User: How does a binder cover a site that combines greasy helical surfaces with a cluster of positively charged arginines? The target is inosine-5'-monophosphate dehydrogenase from Alphaproteobacteria, possibly just one domain.

Target sequence: MQVLQILKSKADDGVVTVPPGTLISEVAKILAERRIGTVVISPDGGDTAAGILSERDIVRELARRGGSCLTATVETFMTSKLVTCTRADNADDILSKMTEGRFRHMPVVEDGKLVGLITLGDVVKARLGQLAMENSALEGMIMGH

Starting minibinder: MSKSEIRKEADKLLKEIKKNIPEELKKPAEYVVYKLAEKPESFLKFYKVYKKALGSLKGMVFVMLKFLVENFADEEDDDEVFDTQGAFMKALQ

Predicted structure:
């Protein structure tokens, strides 16, 4: 199963981005309003990804620095060494990378362009659907007989 | 089922599950069963489906993981959810 197939199955394929210089307090509002856990930092309106910043990152820095972290910009706390994938990548390889690296979000980048975001939950759901399709006994368990 | 009845049934089901799974999956299984018991409707669905799976390690792991993912999508940032998913995915390989 490829990343492309997982992206197609998502209800909303839009990536929420913020520009560099965005305050942590502004990101916190976006995460809460959109009910999402992660934003991508993009210097060009979402065309490329410069970093990724999560709720967990904000909570960690709030615990470490207190309220002063809210006036910092995203560049201060974002993960800038991104682990990315392409739409042609295999989902099992993505799962292994996320599990071993203990991260939950992977930007999908092709030719330097941000084309999506894939989560651990997305990959797990896709793998479960694949297993059910390949195994009639497992499929029977979930079909409610 | 009342909340107290659900907890009793969760305890019984978990004892049966633990007899049939490897040691490394016992904590993940305990986590999922009690977490589902917090949502009575979800637990009842799990309970009915899981009885079909008791004879198969792959079936038991599949059902536990499926219900964890489907019922707790908004908690995927939780470390214990992450670890539990990882343990079950490894077992399904």
């Amino acid at each position: 199963m490829q990343v492309l197939q997982i992206l197609k199955s998502k209800a909303d394929d839009g990536v929420v981005t913020v520009p560099p210089g965005t305050l942590i307090s502004e990101v916190a509002k976006i995460l809460a309003e959109r009910r999402i856990g992660t934003v991508v930092i993009s210097p060009d309106g979402g065309d490329t990804a410069a970093g990724i910043l999560s709720e967990r990152d904000i909570v960690r820095e709030l615990a470490r620095r207190g309220g002063s972290c809210l006036t910092a910009t995203v560049e201060t706390f974002m993960t800038s060494k991104l682990v990315t994938c392409t739409r042609a990548d295999n989902a099992d390889d993505i799962l292994s990378k996320m599990t071993e690296g203990r991260f939950r979000h992977m930007p999908v980048v092709e030719d330097g362009k941000l084309v999506g975001l894939i989560t651990l939950g997305d990959v797990v759901k896709a793998r479960l659907g694949q297993l059910a399709m390949e195994n009639s006994a497992l499929e029977g368990m979930i079909m409610g007989h | 089922m009342s909340k107290s009845e659900i907890r009793k049934e969760a305890d019984k089901l978990l004892k049966e599950i633990k007899k049939n799974i490897p040691e490394e999956l016992k904590k993940p299984a305990e986590y999922v069963v009690y977490k589902l018991a917090e949502k009575p409707e979800s637990f009842l669905k799990f309970y009915k489906v899981y009885k079909k799976a008791l004879g198969s390690l792959k079936g038991m792991v599949f059902v536990m993981l499926k219900f964890l993912v489907e019922n707790f999508a908004d908690e995927e940032d939780d470390d214990e959810v992450f670890d539990t998913q990882g343990a079950f995915m490894k077992a399904l390989q």

Advisor: It has to bury nonpolar surface while leaving charges with partners or water. Every structure and outcome here is a computed prediction, with no experimental measurement behind it. Mutations are always in the binder, and each mutant is compared with the parent, the best design so far.

User: What about serine in place of Asn20 and tyrosine in place of Phe82?

Advisor: Asn20 has no lasting target contact; Phe82, in helix 5, rests against target Thr99, Arg102, Arg104 and Leu120. The mutant ranks lower. Tyrosine trades Thr99 for target Phe103 and hydrogen-bonds to Arg104. Its hydroxyl may displace the ring, though the serine could also matter.

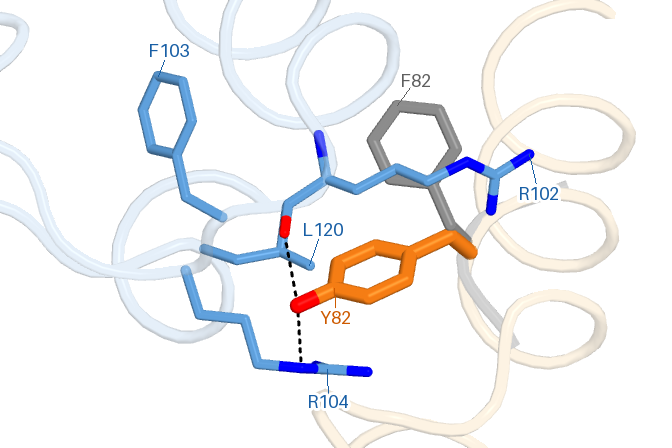
Tyrosine (orange) in place of Phe82 (gray), with target Arg102, Phe103, Arg104 and Leu120 in blue. The close-ups each come from a single predicted structure, whose polar contacts are dashed; the description keeps to bonds found in a majority of the models.

User: Methionine in place of Phe62 and leucine in place of Asp79?

Advisor: Phe62, in helix 4, covers target Leu128, Ala132, Leu138 and Ile142; Asp79 forms salt bridges with target Arg56 and Arg104. The pair is predicted to be very harmful. No reliable pose emerges, perhaps because both a broad ring and a complementary charge disappear.

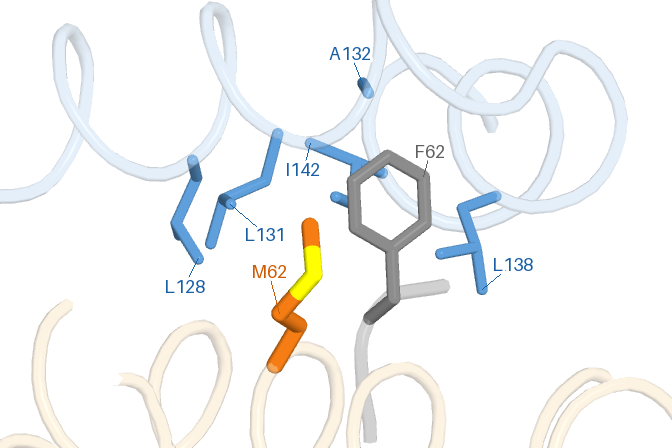
Methionine in place of Phe62, with target Leu128, Leu138 and Ile142.

User: Arginine in place of Ala53, histidine in place of Leu65 and glutamate in place of Lys66?

Advisor: On the target, Ala53 touches Met141, Leu65 meets Val124 and Leu128, and Lys66 meets Ile142. This mutant comes out far behind in the prediction. Its placement is uncertain, but these polar groups plausibly suit the greasy surface poorly.

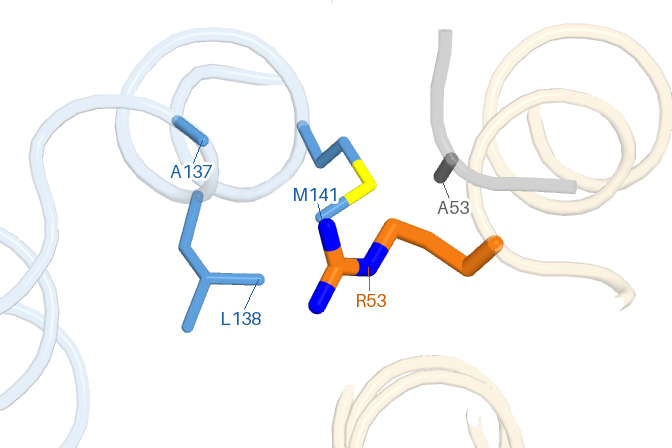
Arginine in place of Ala53, with target Ala137, Leu138 and Met141.

User: Isoleucine in place of Val63 and glutamate in place of Asp77?

Advisor: Val63 grazes target Met141. Asp77, in a loop, makes backbone hydrogen bonds with target Arg56 and Arg104, near the like-charged Glu55. The ranking hardly moves, so the parent stays. Isoleucine rests on Met141, while glutamate keeps both the bonds and the possible repulsion.

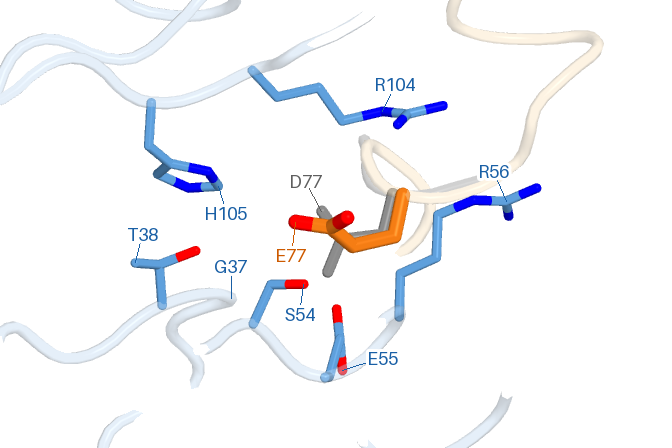
Glutamate in place of Asp77, with target Glu55, Arg56 and Arg104.

User: Tyrosine in place of Asp79?

Advisor: Asp79 pairs with target Arg56 and Arg104. The modelled interface deteriorates sharply, leaving no dependable pose. A neutral ring probably cannot replace the carboxylate's attraction to those arginines.

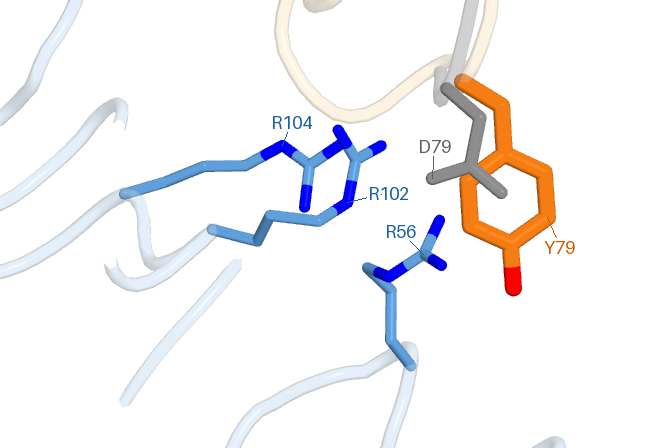
Tyrosine in place of Asp79, with target Arg56, Arg102 and Arg104.

User: Glutamate in place of Asp77 and leucine in place of Gln85?

Advisor: Asp77 lies by target Glu55, Arg56 and Arg104; Gln85 only brushes target Leu120 and Val124. The mutant ranks higher and becomes the parent. Leucine settles against that nonpolar pair, glutamate clears Glu55, and binder Asp74 hydrogen-bonds to target Thr119 and Gly121. Since the earlier glutamate mutant changes little, leucine seems the likelier contributor, though it is not isolated.

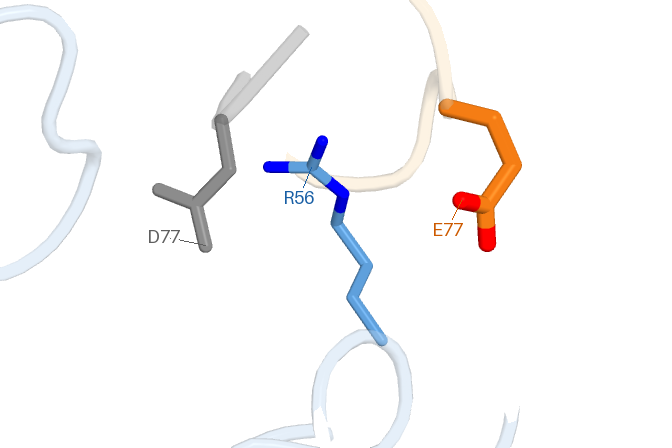
Glutamate in place of Asp77, with target Arg56.

User: Glutamine in place of Glu77?

Advisor: Glu77 has a backbone hydrogen bond with target Arg56. The mutant underperforms in silico. Glutamine adds a backbone bond with target Arg104, but binder Asp74 loses its bonds, suggesting an unfavorable shift of the loop.

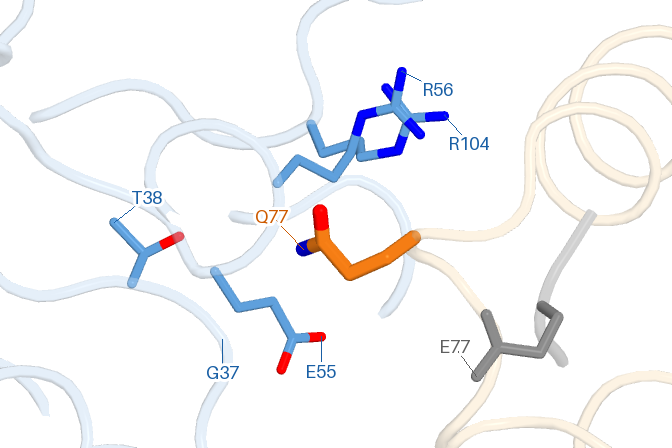
Glutamine in place of Glu77, with target Glu55, Arg56 and Arg104.

User: Alanine in place of Leu65, tyrosine in place of Lys66 and phenylalanine in place of Val69?

Advisor: Along helix 4, Leu65 meets target Leu128, Lys66 meets Ile142, and Val69 meets Gly121, Val124 and Lys125. The modelled interface improves, and all three carry forward. Phenylalanine extends to Leu128, which alanine scarcely reaches, and tyrosine hydrogen-bonds to target His145. The small residue may make room for the large one, but their contributions cannot be separated.

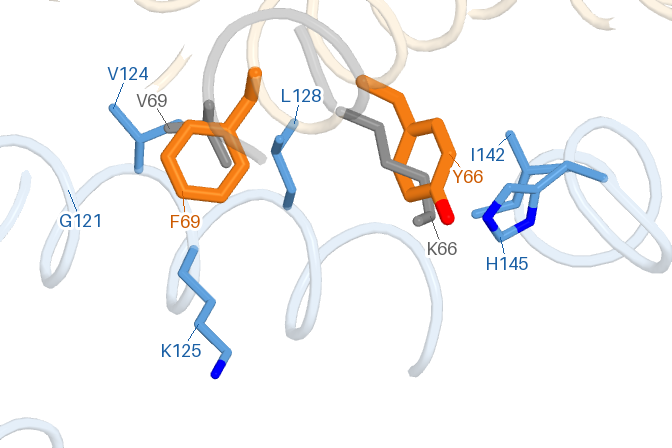
Phenylalanine in place of Val69 and tyrosine in place of Lys66, with target Val124, Leu128, Ile142 and His145.

User: Histidine in place of Phe67 and tryptophan in place of Phe69?

Advisor: Phe67 touches target His145; Phe69 covers target Gly121, Val124, Lys125 and Leu128. The pair is predicted to be harmless but no better, so the parent stays. Histidine loses contact, while tryptophan gives up Leu128 and hydrogen-bonds to Gly121's backbone. Gains and losses may cancel.

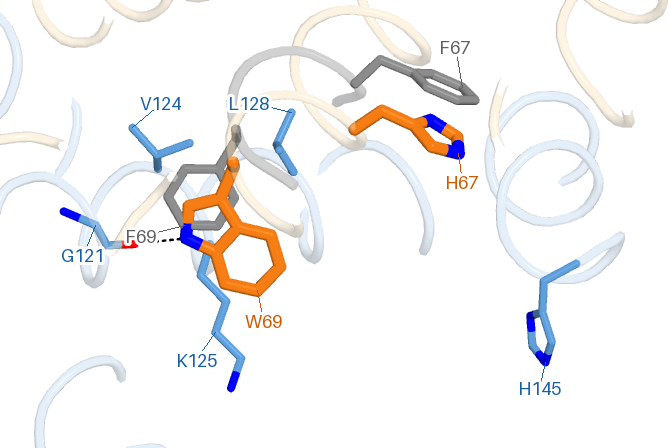
Tryptophan in place of Phe69 and histidine in place of Phe67, with target Gly121, Leu128 and His145.

User: Phenylalanine in place of Val49, threonine in place of Glu76 and arginine in place of Gln93?

Advisor: On the target, Val49 skims Met141, Glu76 contacts Arg104 and Leu120, and Gln93 touches Asp92. The mutant ranks lower. Threonine keeps the loop contacts, and arginine gains a salt bridge with target Asp93. Phenylalanine reaches Met141 as binder Lys52 and Ala53 lose it, so crowding may be responsible.

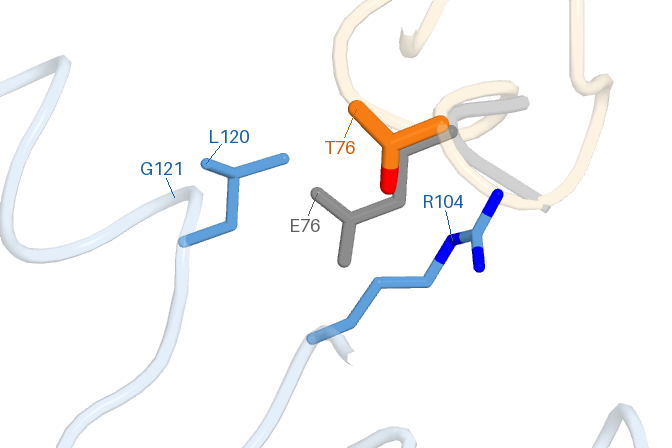
Threonine in place of Glu76, with target Arg104, Leu120 and Gly121.

User: Methionine in place of Val49, valine in place of Lys52 and glutamine in place of Leu92?

Advisor: Val49 grazes target Met141, Lys52 lies against it, and Leu92 meets target Leu131. This mutant underperforms badly in silico, with no trustworthy pose. Shortening the lysine or making the leucine polar could each remove nonpolar packing.

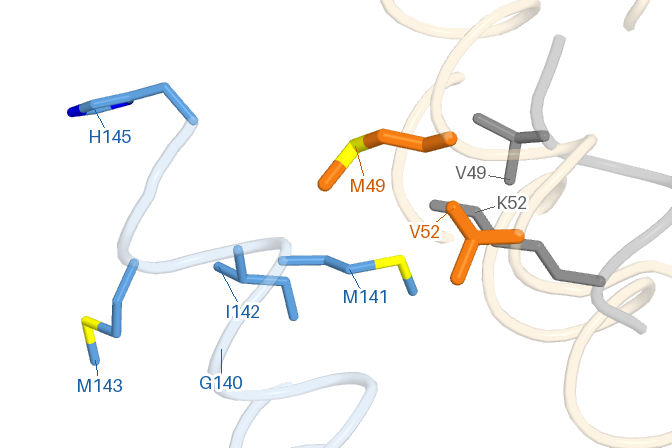
Methionine in place of Val49 and valine in place of Lys52, with target Met141 and Ile142.

User: Tyrosine in place of Gln93?

Advisor: Gln93 ends the binder, against target Asp92. The mutation is predicted to be harmful. Tyrosine hydrogen-bonds to target Ser96 and Asp92's backbone, while binder Glu77 loses its bond with target Arg104. The local contacts do not explain the decline.

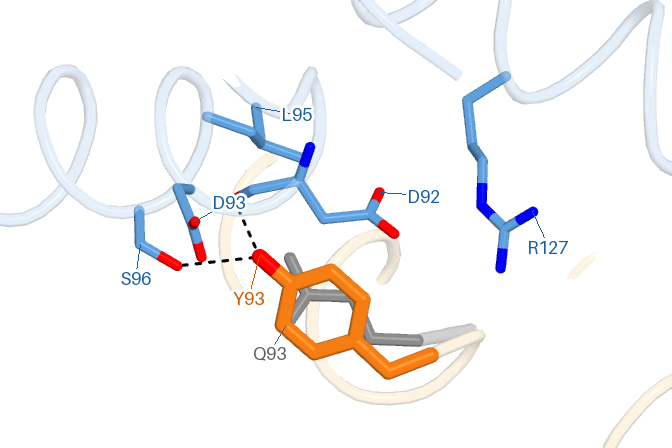
Tyrosine in place of Gln93, with target Asp92 and Ser96.

User: Tryptophan in place of Lys52, leucine in place of Gly59 and tryptophan in place of Phe62?

Advisor: On the target, Lys52 meets Met141, Gly59 skims Leu138 and Met141, and Phe62 covers Leu128, Leu131, Leu138 and Ile142. The mutant comes out behind in the prediction. All three newcomers make contact, but binder Ala53 loses Met141 and Glu77 loses its bond with target Arg104. The bulk may nudge the binder aside.

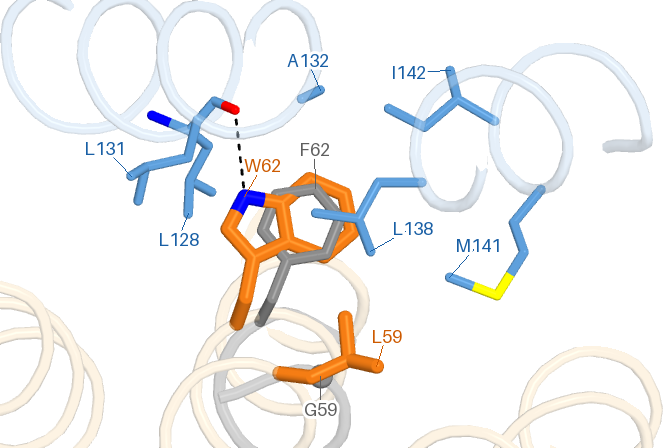
Tryptophan in place of Phe62 and leucine in place of Gly59, with target Leu128, Leu138 and Ile142.

User: Methionine in place of Phe82 and phenylalanine in place of Leu92?

Advisor: Phe82 sits among target Thr99, Arg102, Arg104 and Leu120; Leu92 touches target Leu131. The mutant ranks far lower. Phenylalanine keeps Leu131, but methionine loses Thr99 and Arg102, and binder Glu77 loses its backbone bonds. The missing ring is a plausible cause, though not isolated.

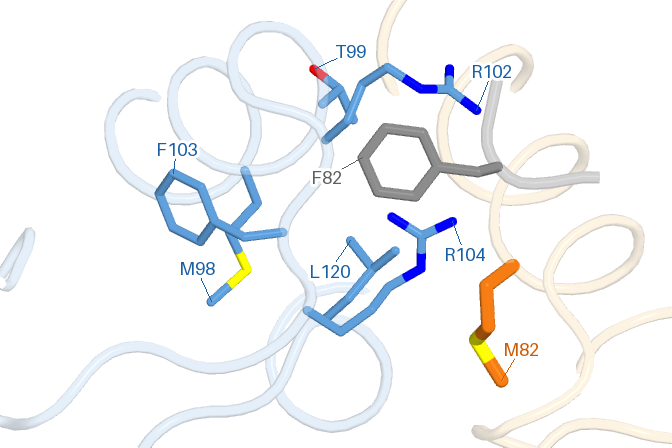
Methionine in place of Phe82, with target Thr99, Arg102, Arg104 and Leu120.

User: Isoleucine in place of Met89?

Advisor: Met89, in helix 5, reaches target Leu95, Val124, Arg127 and Leu128. The modelled interface deteriorates greatly. Isoleucine misses Val124, and binder Lys52, Glu77 and Phe82 also lose contacts. Branching near the backbone probably fits poorly where flexible methionine can thread between residues.

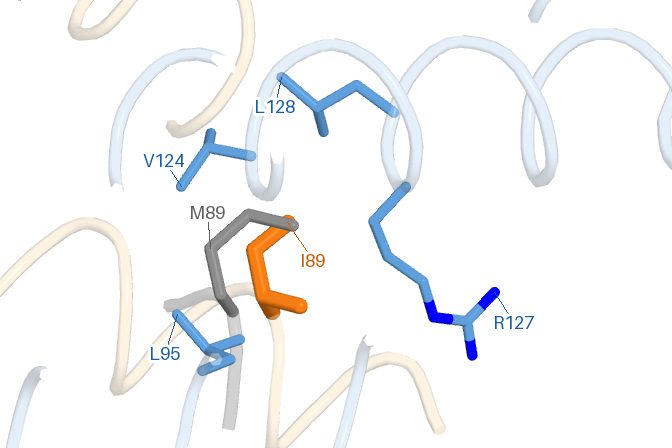
Isoleucine in place of Met89, with target Leu95, Val124, Arg127 and Leu128.

User: Glutamate in place of Asp79?

Advisor: Asp79 now pairs with target Arg56, Arg102 and Arg104. The mutant ranks about level, and the parent stays. Glutamate keeps the bridges to Arg56 and Arg102, suggesting that charge matters more than exact length.

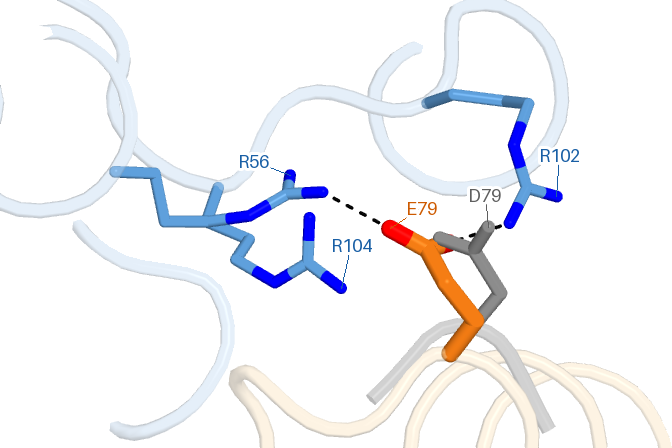
Glutamate in place of Asp79, with target Arg56, Arg102 and Arg104.

User: Aspartate in place of Glu77 and tryptophan in place of Phe82?

Advisor: Glu77 has backbone bonds with target Arg56 and Arg104; Phe82 contacts target Thr99, Arg102, Arg104 and Leu120. The prediction is essentially unchanged, and neither mutation is kept. Aspartate only grazes Arg104, while tryptophan covers Arg104, Leu120 and target Gly121. Its broad ring may offset the lost contacts.

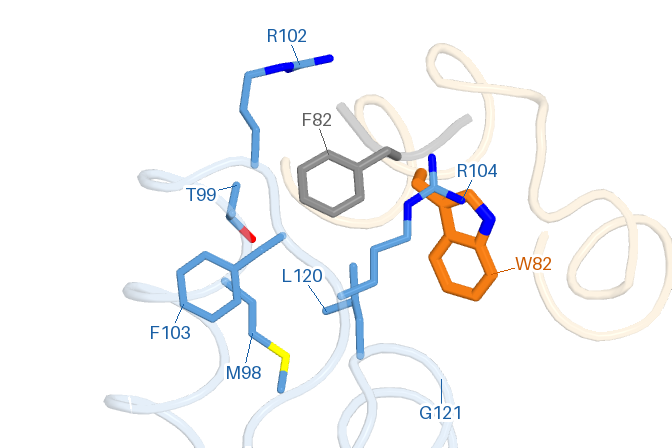
Tryptophan in place of Phe82, with target Arg104, Leu120 and Gly121.

User: Tyrosine in place of Asp79, on this parent?

Advisor: Asp79 bridges to target Arg56, Arg102 and Arg104. The mutant ranks lower, though less drastically than on the starting design. Tyrosine leans on Arg56 without any salt bridge, again suggesting that the charge is useful.

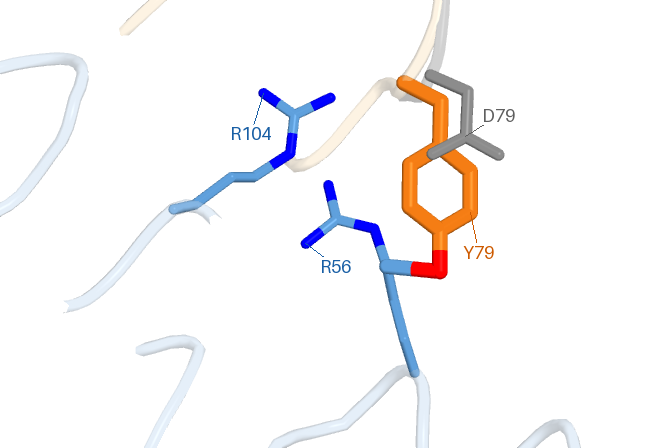
Tyrosine in place of Asp79, with target Arg56 and Arg104.

User: Leucine in place of Glu76?

Advisor: Glu76 touches target Leu120 and has a backbone bond with target Arg104. The mutant outperforms the parent in silico and replaces it. Leucine keeps only the backbone bond, so contacts do not explain the gain. Removing a charge may ease repulsion within this acidic loop.

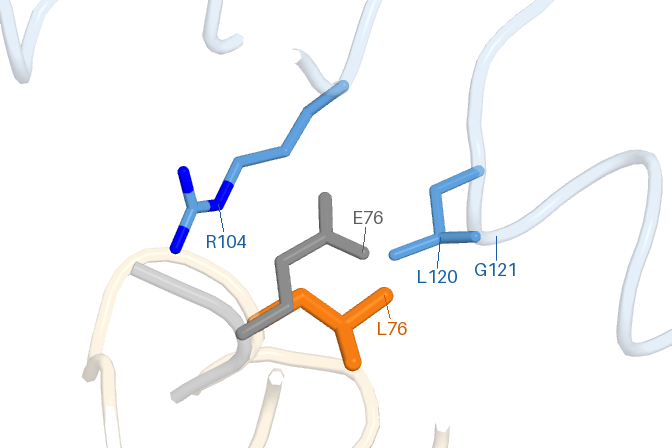
Leucine in place of Glu76, with target Arg104, Leu120 and Gly121.

User: Which design is best overall?

Advisor: This latest mutant, which ranks far above the start in the prediction: MSKSEIRKEADKLLKEIKKNIPEELKKPAEYVVYKLAEKPESFLKFYKVYKKALGSLKGMVFVMAYFLFENFADELEDDEVFDTLGAFMKALQ

It carries the new residues Ala65, Tyr66, Phe69, Leu76, Glu77 and Leu85.

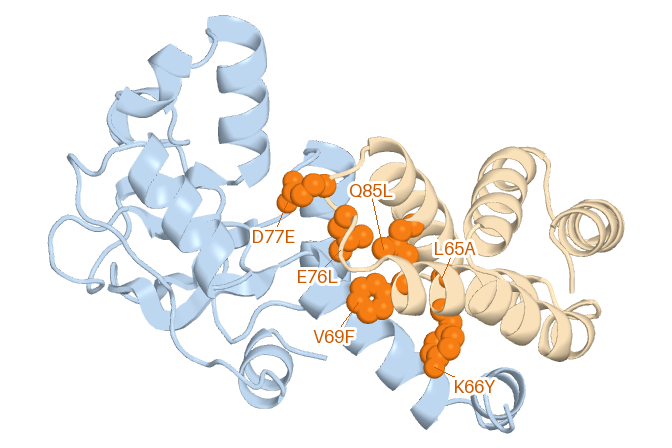
The final complex, with the target pale blue, the binder pale orange and side chains that differ from the start as orange spheres.

User: What does this target want from a binder?

Advisor: The predictions favor an acid at binder position 79, facing target Arg56, Arg102 and Arg104, supported by binder Asp83 and backbone hydrogen bonds from Leu76 and Glu77. Beside them, position 82 suits phenylalanine, with tryptophan tolerated in one combination.

Along the target's helices, they favor fitted nonpolar side chains: binder Phe62, Leu85, flexible Met89 and Leu92, plus aromatics at 66 and 69 combined with a small residue at 65. Binder Lys52 and Ala53 cover target Met141.

They disfavor tyrosine at binder position 79 or 93, glutamine at 77 and isoleucine at 89. Less certainly, because the mutations come in groups, they disfavor tyrosine or methionine at 82, polar replacements on the greasy face and extra bulk around target Met141, even when that bulk adds contacts.